The target was the DUF982 domain-containing protein from a Neorhizobium species.

Target sequence: MDNPKVATVKVRLPGEGAYRELTSIVDLADALMKEWPFEGSSPARYRARVKCLDAMNGLCGPEDARTAFIAACREAGIDFVSGWSVCLKRRSEF

Starting nanobody (VHH), numbered sequentially along the chain: QVQLVESGGGLVQAGASLRLSCAASGSSAYSGLASTGWYRQAPGKQRELVAAIHTATDEPNYADSVKGRFTISRDRAKNMVYLQMNSLKPEDTAVYYCNFVWLEESKFKDSWGQGTQVTVSS

The two are predicted to dock like this:
Amino acid sequence: MDNPKVATVKVRLPGEGAYRELTSIVDLADALMKEWPFEGSSPARYRARVKCLDAMNGLCGPEDARTAFIAACREAGIDFVSGWSVCLKRRSEF
Amino acid sequence: QVQLVESGGGLVQAGASLRLSCAASGSSAYSGLASTGWYRQAPGKQRELVAAIHTATDEPNYADSVKGRFTISRDRAKNMVYLQMNSLKPEDTAVYYCNFVWLEESKFKDSWGQGTQVTVSS
């Protein structure tokens, strides 16, 4: 199957010292499934997983999945950097 | 290994209903990120999504062309996926394929059935 690209999101998962670059639907899905800080479900995490599947099935654009992924990061308190979100953070501080 | 076998296709008149069934053996071994659903392909056209369901939440999603007419469902205990097709149109004529999409080892993988023909006459 194709692996649609997305605009870069950098994340720092718990226990990691450096940011990891995520640039595709597979990258987003892997993070949501394998390395999320809690094994239990959360609404935004589940929505992001569904959006990754929707993007693979052609039901939405890959950037819709990226948007849902960022919401999941905010819900979980995961540190992240993205082009658009970085601009918003700079208004308030890094 | 996921094996998929469709049934329930046939020739019907416009406005009729059909129910497609898919036996999806081996799909319960994949408890992670996965979807199951139906695609269709008319001769000379690209395969297109009809409906999909997320296996963990049973949340369905539909192509715009079938919303309100088609309903996807599944029976988790029997590993069956169904597509109820109401108000059929000649434009729905296609081979319908059941599929299973899952994330494994940092790759999205898919498995497909052999297909079942649906023909809608005017």

All structures and binding outcomes here were computed, and nothing was measured.

Logged A34S, S106D and D110N. Predicted affinity for the target: much worsened. The binder's S106, in CDR3, had hydrogen-bonded to target D30 and K34, while D110 had rested against target M1 and A34 had only grazed target L53. The variant could not be placed reliably, so its contacts were unknown. An aspartate beside D30 may have been repelled, but no replacement was isolated.

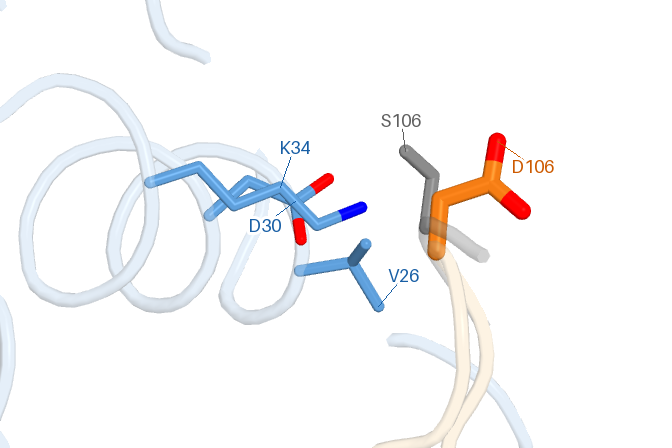
S106D near target V26, D30 and K34, with the old side chain gray, the new one orange and target residues blue. Dashes in these pictures mark polar contacts in a single prediction; only those that persist from model to model count as bonds in the text.

Tried L33F on the starting design; binding to the target dropped sharply, per model. The CDR1 leucine had lain against target M33, R49 and L53. Phenylalanine is also hydrophobic, though larger and more rigid. No dependable bound structure emerged, so contacts could not explain the loss, and the starting design remained the running best.

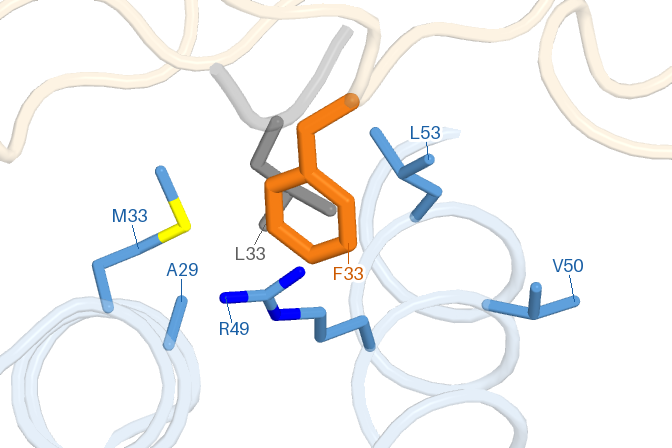
L33F near target A29, M33, R49, V50 and L53.

When it came to A34I, H54S and S106D, predicted binding got much worse. The binder's H54, in CDR2, had covered target V50 and L53, which a small serine would be less able to reach. Isoleucine added bulk where A34 had hardly met the target, and aspartate again went in beside target D30. With the binding position unresolved, these were only possible causes.

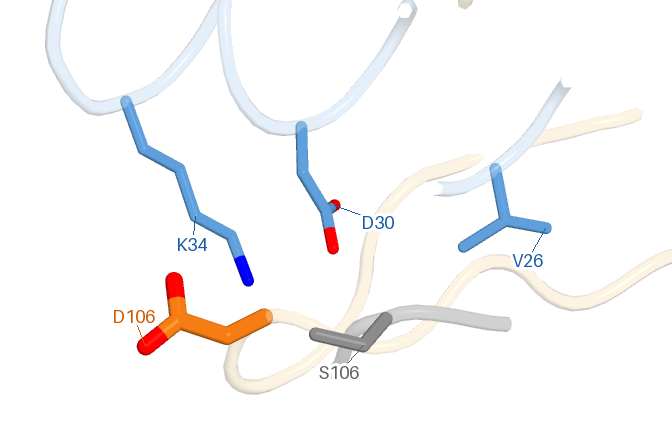
S106D near target V26, D30 and K34, with the variant laid onto the earlier design's pose.

The short version for S35T, N61Y and S106A: likely much worse binding. The binder's S35 had touched target L53 and hydrogen-bonded to target N57, and its N61 had leaned on target L59. Alanine at 106 lacked the hydroxyl that had bonded to target D30 and K34. The arrangement of this complex was also uncertain, leaving the cause open.

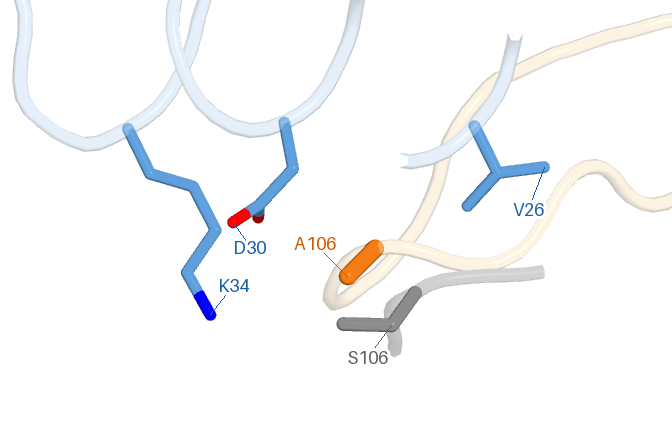
S106A near target V26, D30 and K34.

Within the binder, the S31A change left predicted affinity about the same. Neither serine nor alanine at this CDR1 position kept up a contact with the target. The hydrogen bond from binder S106 to target K34 disappeared at no evident cost, suggesting that it was dispensable. The replacement was not kept.

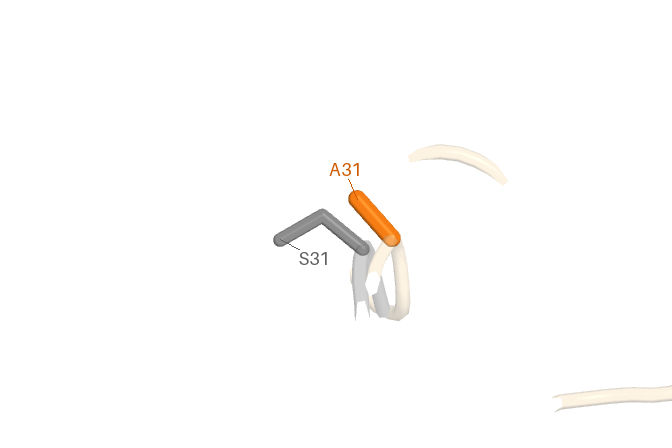
S31A, with no target residue close enough to be drawn.

Change: T57Y. Predicted effect on the binder's hold on the target: tighter. The CDR2 threonine had made no lasting contact, whereas tyrosine reached target Y46 and R49 and hydrogen-bonded to the arginine. A long aromatic side chain with a polar tip plausibly suited this mixed stretch of helix. This design became the running best.

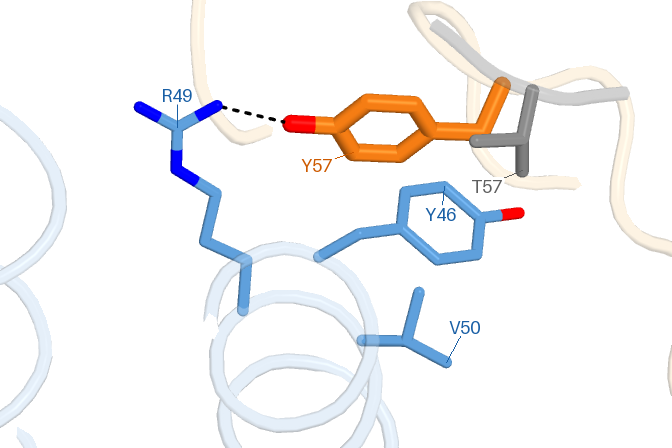
T57Y near target Y46, R49 and V50.

Logged V101L. Predicted affinity for the target: improved. The CDR3 valine had touched target M1; leucine kept that contact and extended to target M56. Its extra reach probably filled more of the hydrophobic space by these methionines. Elsewhere, binder E59 settled against target Y46. V101L was carried forward along with T57Y.

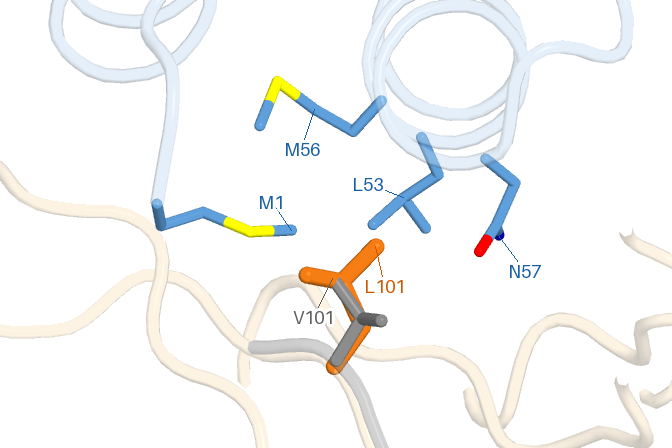
V101L near target M1, L53, M56 and N57.

Tried A56E, E59D and L103F; binding to the target rose, per model. In CDR3, L103 had met only target A29, while phenylalanine spread across V26, A29, D30 and M33. In CDR2, E56 reached target Y46 where alanine had made no regular contact, and D59 preserved the glutamate's hydrogen bond to Y46 with less surface contact. Binder L101 also picked up target L53. The ring's wider coverage was a plausible contributor, though untested alone. All three replacements entered the running best.

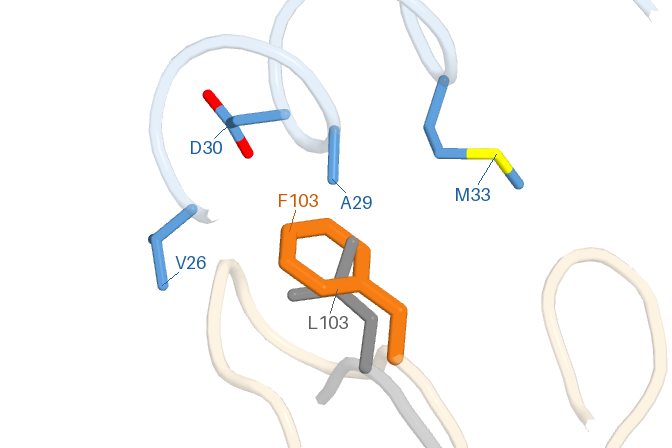
L103F near target V26, A29, D30 and M33.

As for Y57F, L101F and K109Y, predicted binding got much worse. Binder F57 still lay against target Y46, and position 109 still only brushed target M1. F101 retained the leucine's contacts with target M1 and L53 and added N57, while binder F103 lost target V26. The ring at 101 may have crowded the interface, but these modest shifts did not explain so large a drop. The design was set aside.

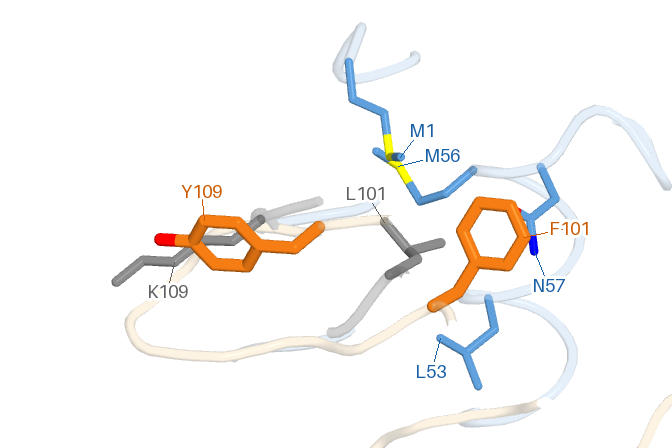
L101F and K109Y near target M1, L53, M56 and N57.

The short version for L33F, now on the running best: likely no change in binding. Phenylalanine kept the leucine's contacts with target M33, R49 and L53 and added A29 and C52, and binder F108 gained target L53. The extra contact brought no clear benefit, so leucine stayed. Since the same replacement had badly hurt the starting design's prediction, its effect apparently depended on the rest of the binder.

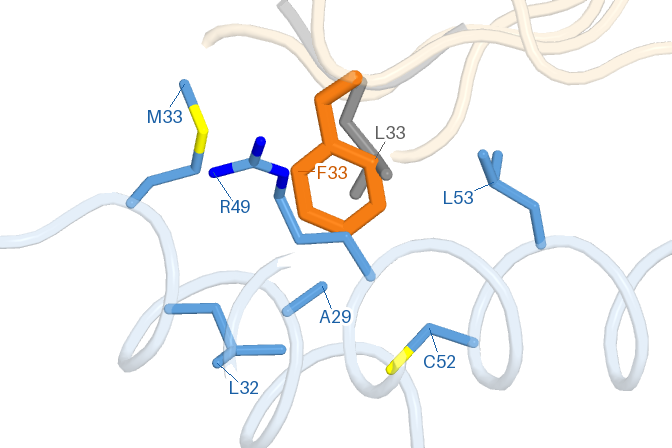
L33F near target A29, L32, M33, R49, C52 and L53.

Within the binder, the L33M, S35Y and F108M changes greatly decreased predicted affinity. F108, in CDR3, had spanned target M1, I25, V26, A29 and M56; methionine kept M1 and M56 and gained L53 but left the others. Y35 touched target L53, N57 and L59 without the serine's hydrogen bond to N57. Methionine at 33 kept the leucine's partners and added target A29. The binder's D59 also lost its bond to target Y46. The losses at 35 and 108 seemed the likelier causes, and nothing was kept.

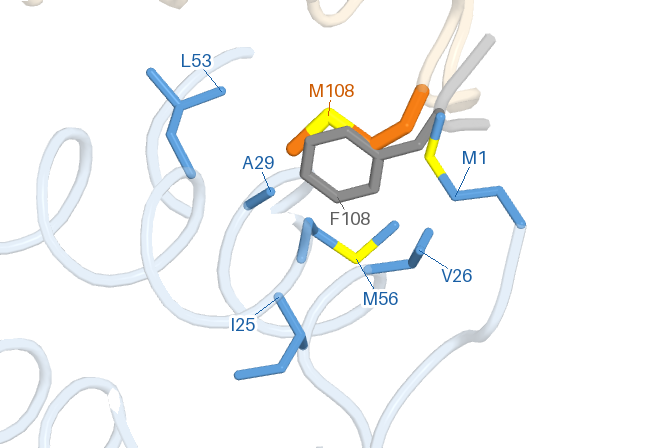
F108M near target M1, I25, V26, A29, L53 and M56.

Change: K109R. Predicted effect on the binder's hold on the target: neither tighter nor looser. Both positively charged side chains only skimmed target M1 from CDR3, so the swap had little to act on. Binder F103 slipped away from target V26 without an apparent penalty. Lysine was retained.

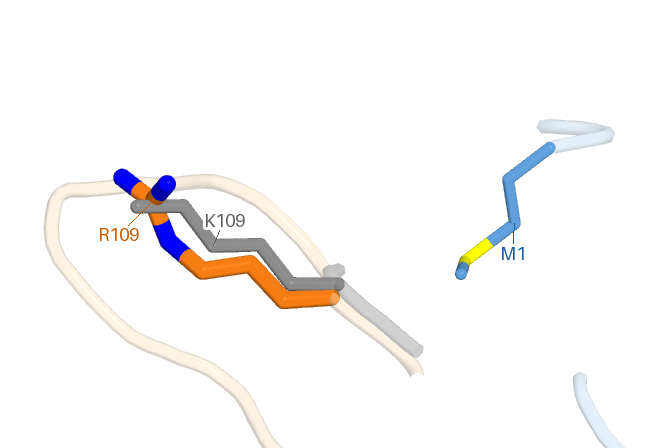
K109R near target M1.

Logged L33S, S35A and K109R. Predicted affinity for the target: much worsened. Serine at 33 scarcely reached target M33, R49 and L53, which leucine had covered. A35 touched target L53 but could not hydrogen-bond to N57, and binder L49 lost N57 too. R109 remained marginal. Because K109R alone had been neutral, the damage probably came from one or both CDR1 replacements. The running best stood.

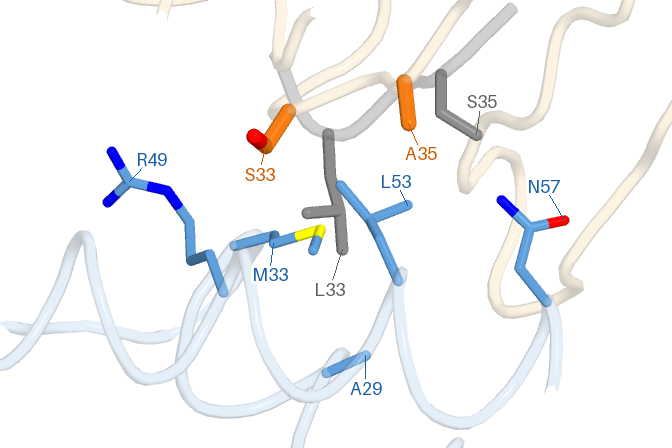
L33S and S35A near target A29, M33, R49, L53 and N57.

Tried Y57T; binding to the target held steady, per model. The restored threonine gave up the tyrosine's contact with target Y46 and only grazed V50, and binder D59 lost its hydrogen bond to Y46. Tyrosine had helped earlier, so the replacements made since, perhaps including E56 beside target Y46, may have made it less important. Y57 stayed in the running best.

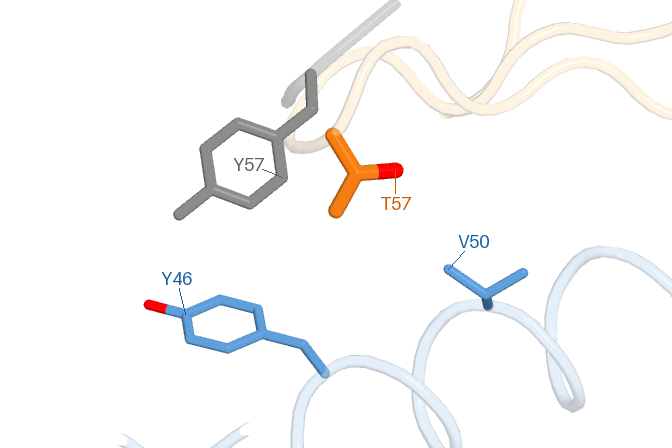
Y57T near target Y46 and V50.

When it came to G32N, F103Y and S106N, predicted binding got much worse. Y103 kept target A29, D30 and M33, traded V26 for K34 and hydrogen-bonded to D30. Binder N106, meanwhile, lost the serine's bond to D30, and F108 lost target I25. In CDR1, N32 lacked even the glycine's faint contact with target M33. The added polar groups may have unsettled CDR3, or losing glycine may have strained CDR1. The design was not adopted.

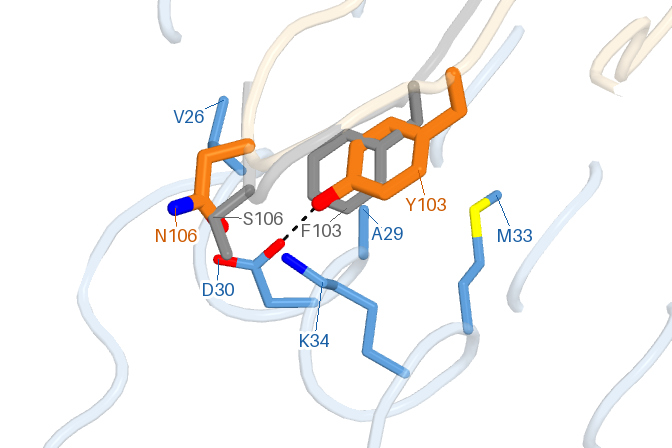
F103Y and S106N near target V26, A29, D30, M33 and K34.

The short version for L33F, H54Y and P60T: likely better binding. Binder F33 again added target A29 and C52 to the leucine's contacts. Y54 did as histidine had, covering target V50 and L53 and hydrogen-bonding to D54. Neither proline nor threonine at 60 engaged the target consistently, and binder F103 lost target V26. L33F alone had been neutral on this background, so the gain probably involved the CDR2 replacements, although the contacts did not show how. All three joined the running best.

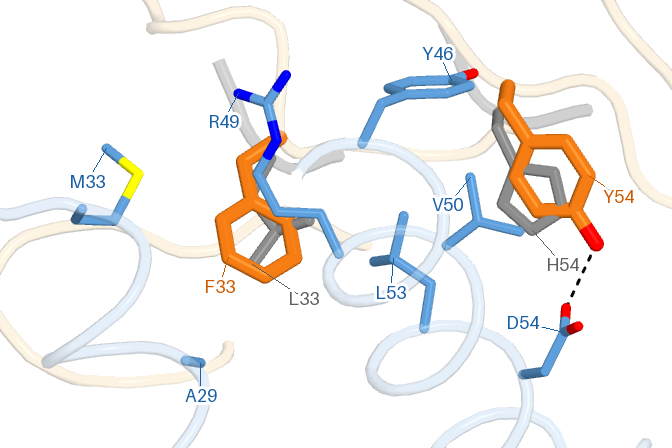
L33F and H54Y near target A29, M33, Y46, R49, V50, L53 and D54.

Within the binder, the N99D, L101I and F108A changes decreased predicted affinity. Alanine at 108 held on to target M1 but lost I25, V26, A29 and M56. I101 also kept M1 while losing target L53, and position 99 stayed barely within reach of target N57. Binder F103 gained target I25 and lost D30, and binder L49 and N61 lost target N57 and L59, respectively. Reduced hydrophobic coverage by CDR3 was a reasonable explanation. The replacements were discarded.

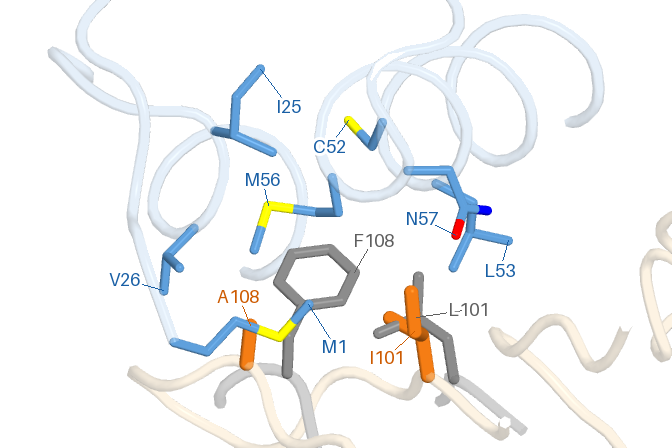
F108A and L101I near target M1, I25, V26, C52, L53, M56 and N57.

Change: A34M, S35T and F108Y. Predicted effect on the binder's hold on the target: looser. Of the phenylalanine's partners, Y108 kept only target M56, perhaps because its hydroxyl fitted poorly in that hydrophobic patch. T35 touched target L53 but lost the hydrogen bond to N57, while M34, like alanine, hardly met L53. Binder L101 gained target M56 and N57, but F33, L49 and N61 lost ground on the target. No single cause was isolated, and the running best was unchanged.

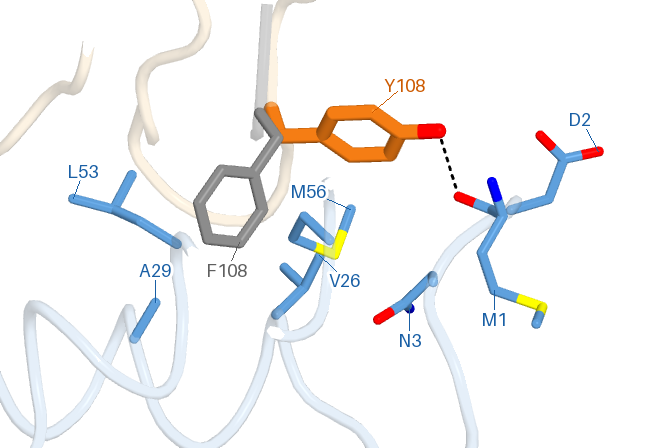
F108Y near target M1, D2, N3, V26, A29, L53 and M56.

The best design overall carried L33F, H54Y, A56E, T57Y, E59D, P60T, V101L and L103F. Its interface was modelled with confidence, and it was predicted to bind far better than the start.

Final sequence: QVQLVESGGGLVQAGASLRLSCAASGSSAYSGFASTGWYRQAPGKQRELVAAIYTEYDDTNYADSVKGRFTISRDRAKNMVYLQMNSLKPEDTAVYYCNFLWFEESKFKDSWGQGTQVTVSS

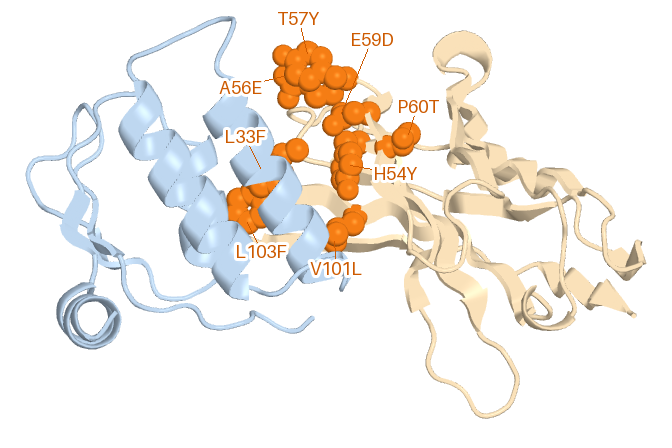
The whole final complex, with the target pale blue, the binder pale orange and side chains that differ from the start as orange spheres.

The predictions favored hydrophobic coverage of the target's helices. Binder F108 spanned target M1, I25, V26, A29 and M56, with F103 over A29, D30 and M33, and L101 against M1 and L53. Binder position 33 suited leucine or, in the later designs, phenylalanine against target M33, R49 and L53, while Y54 covered V50 and L53. Around target Y46, the predictions favored aromatic and acidic side chains: binder Y57, which proved dispensable later, D59 with its hydrogen bond, and E56, which also formed a salt bridge with target R49 in the final model.

Small hydrogen-bonding serines were favored at binder positions 35 and 106, facing target N57 and D30, respectively. Framework Y39 also bonded to target N57, and binder L49 and N61 lay against target L59. Every design that replaced S35, S106 or F108 was predicted to be worse, as were those with serine at 33 or 54, phenylalanine or isoleucine at 101, or tyrosine at 103. Each of those replacements came with others, so they were choices to avoid provisionally, with their individual costs unknown.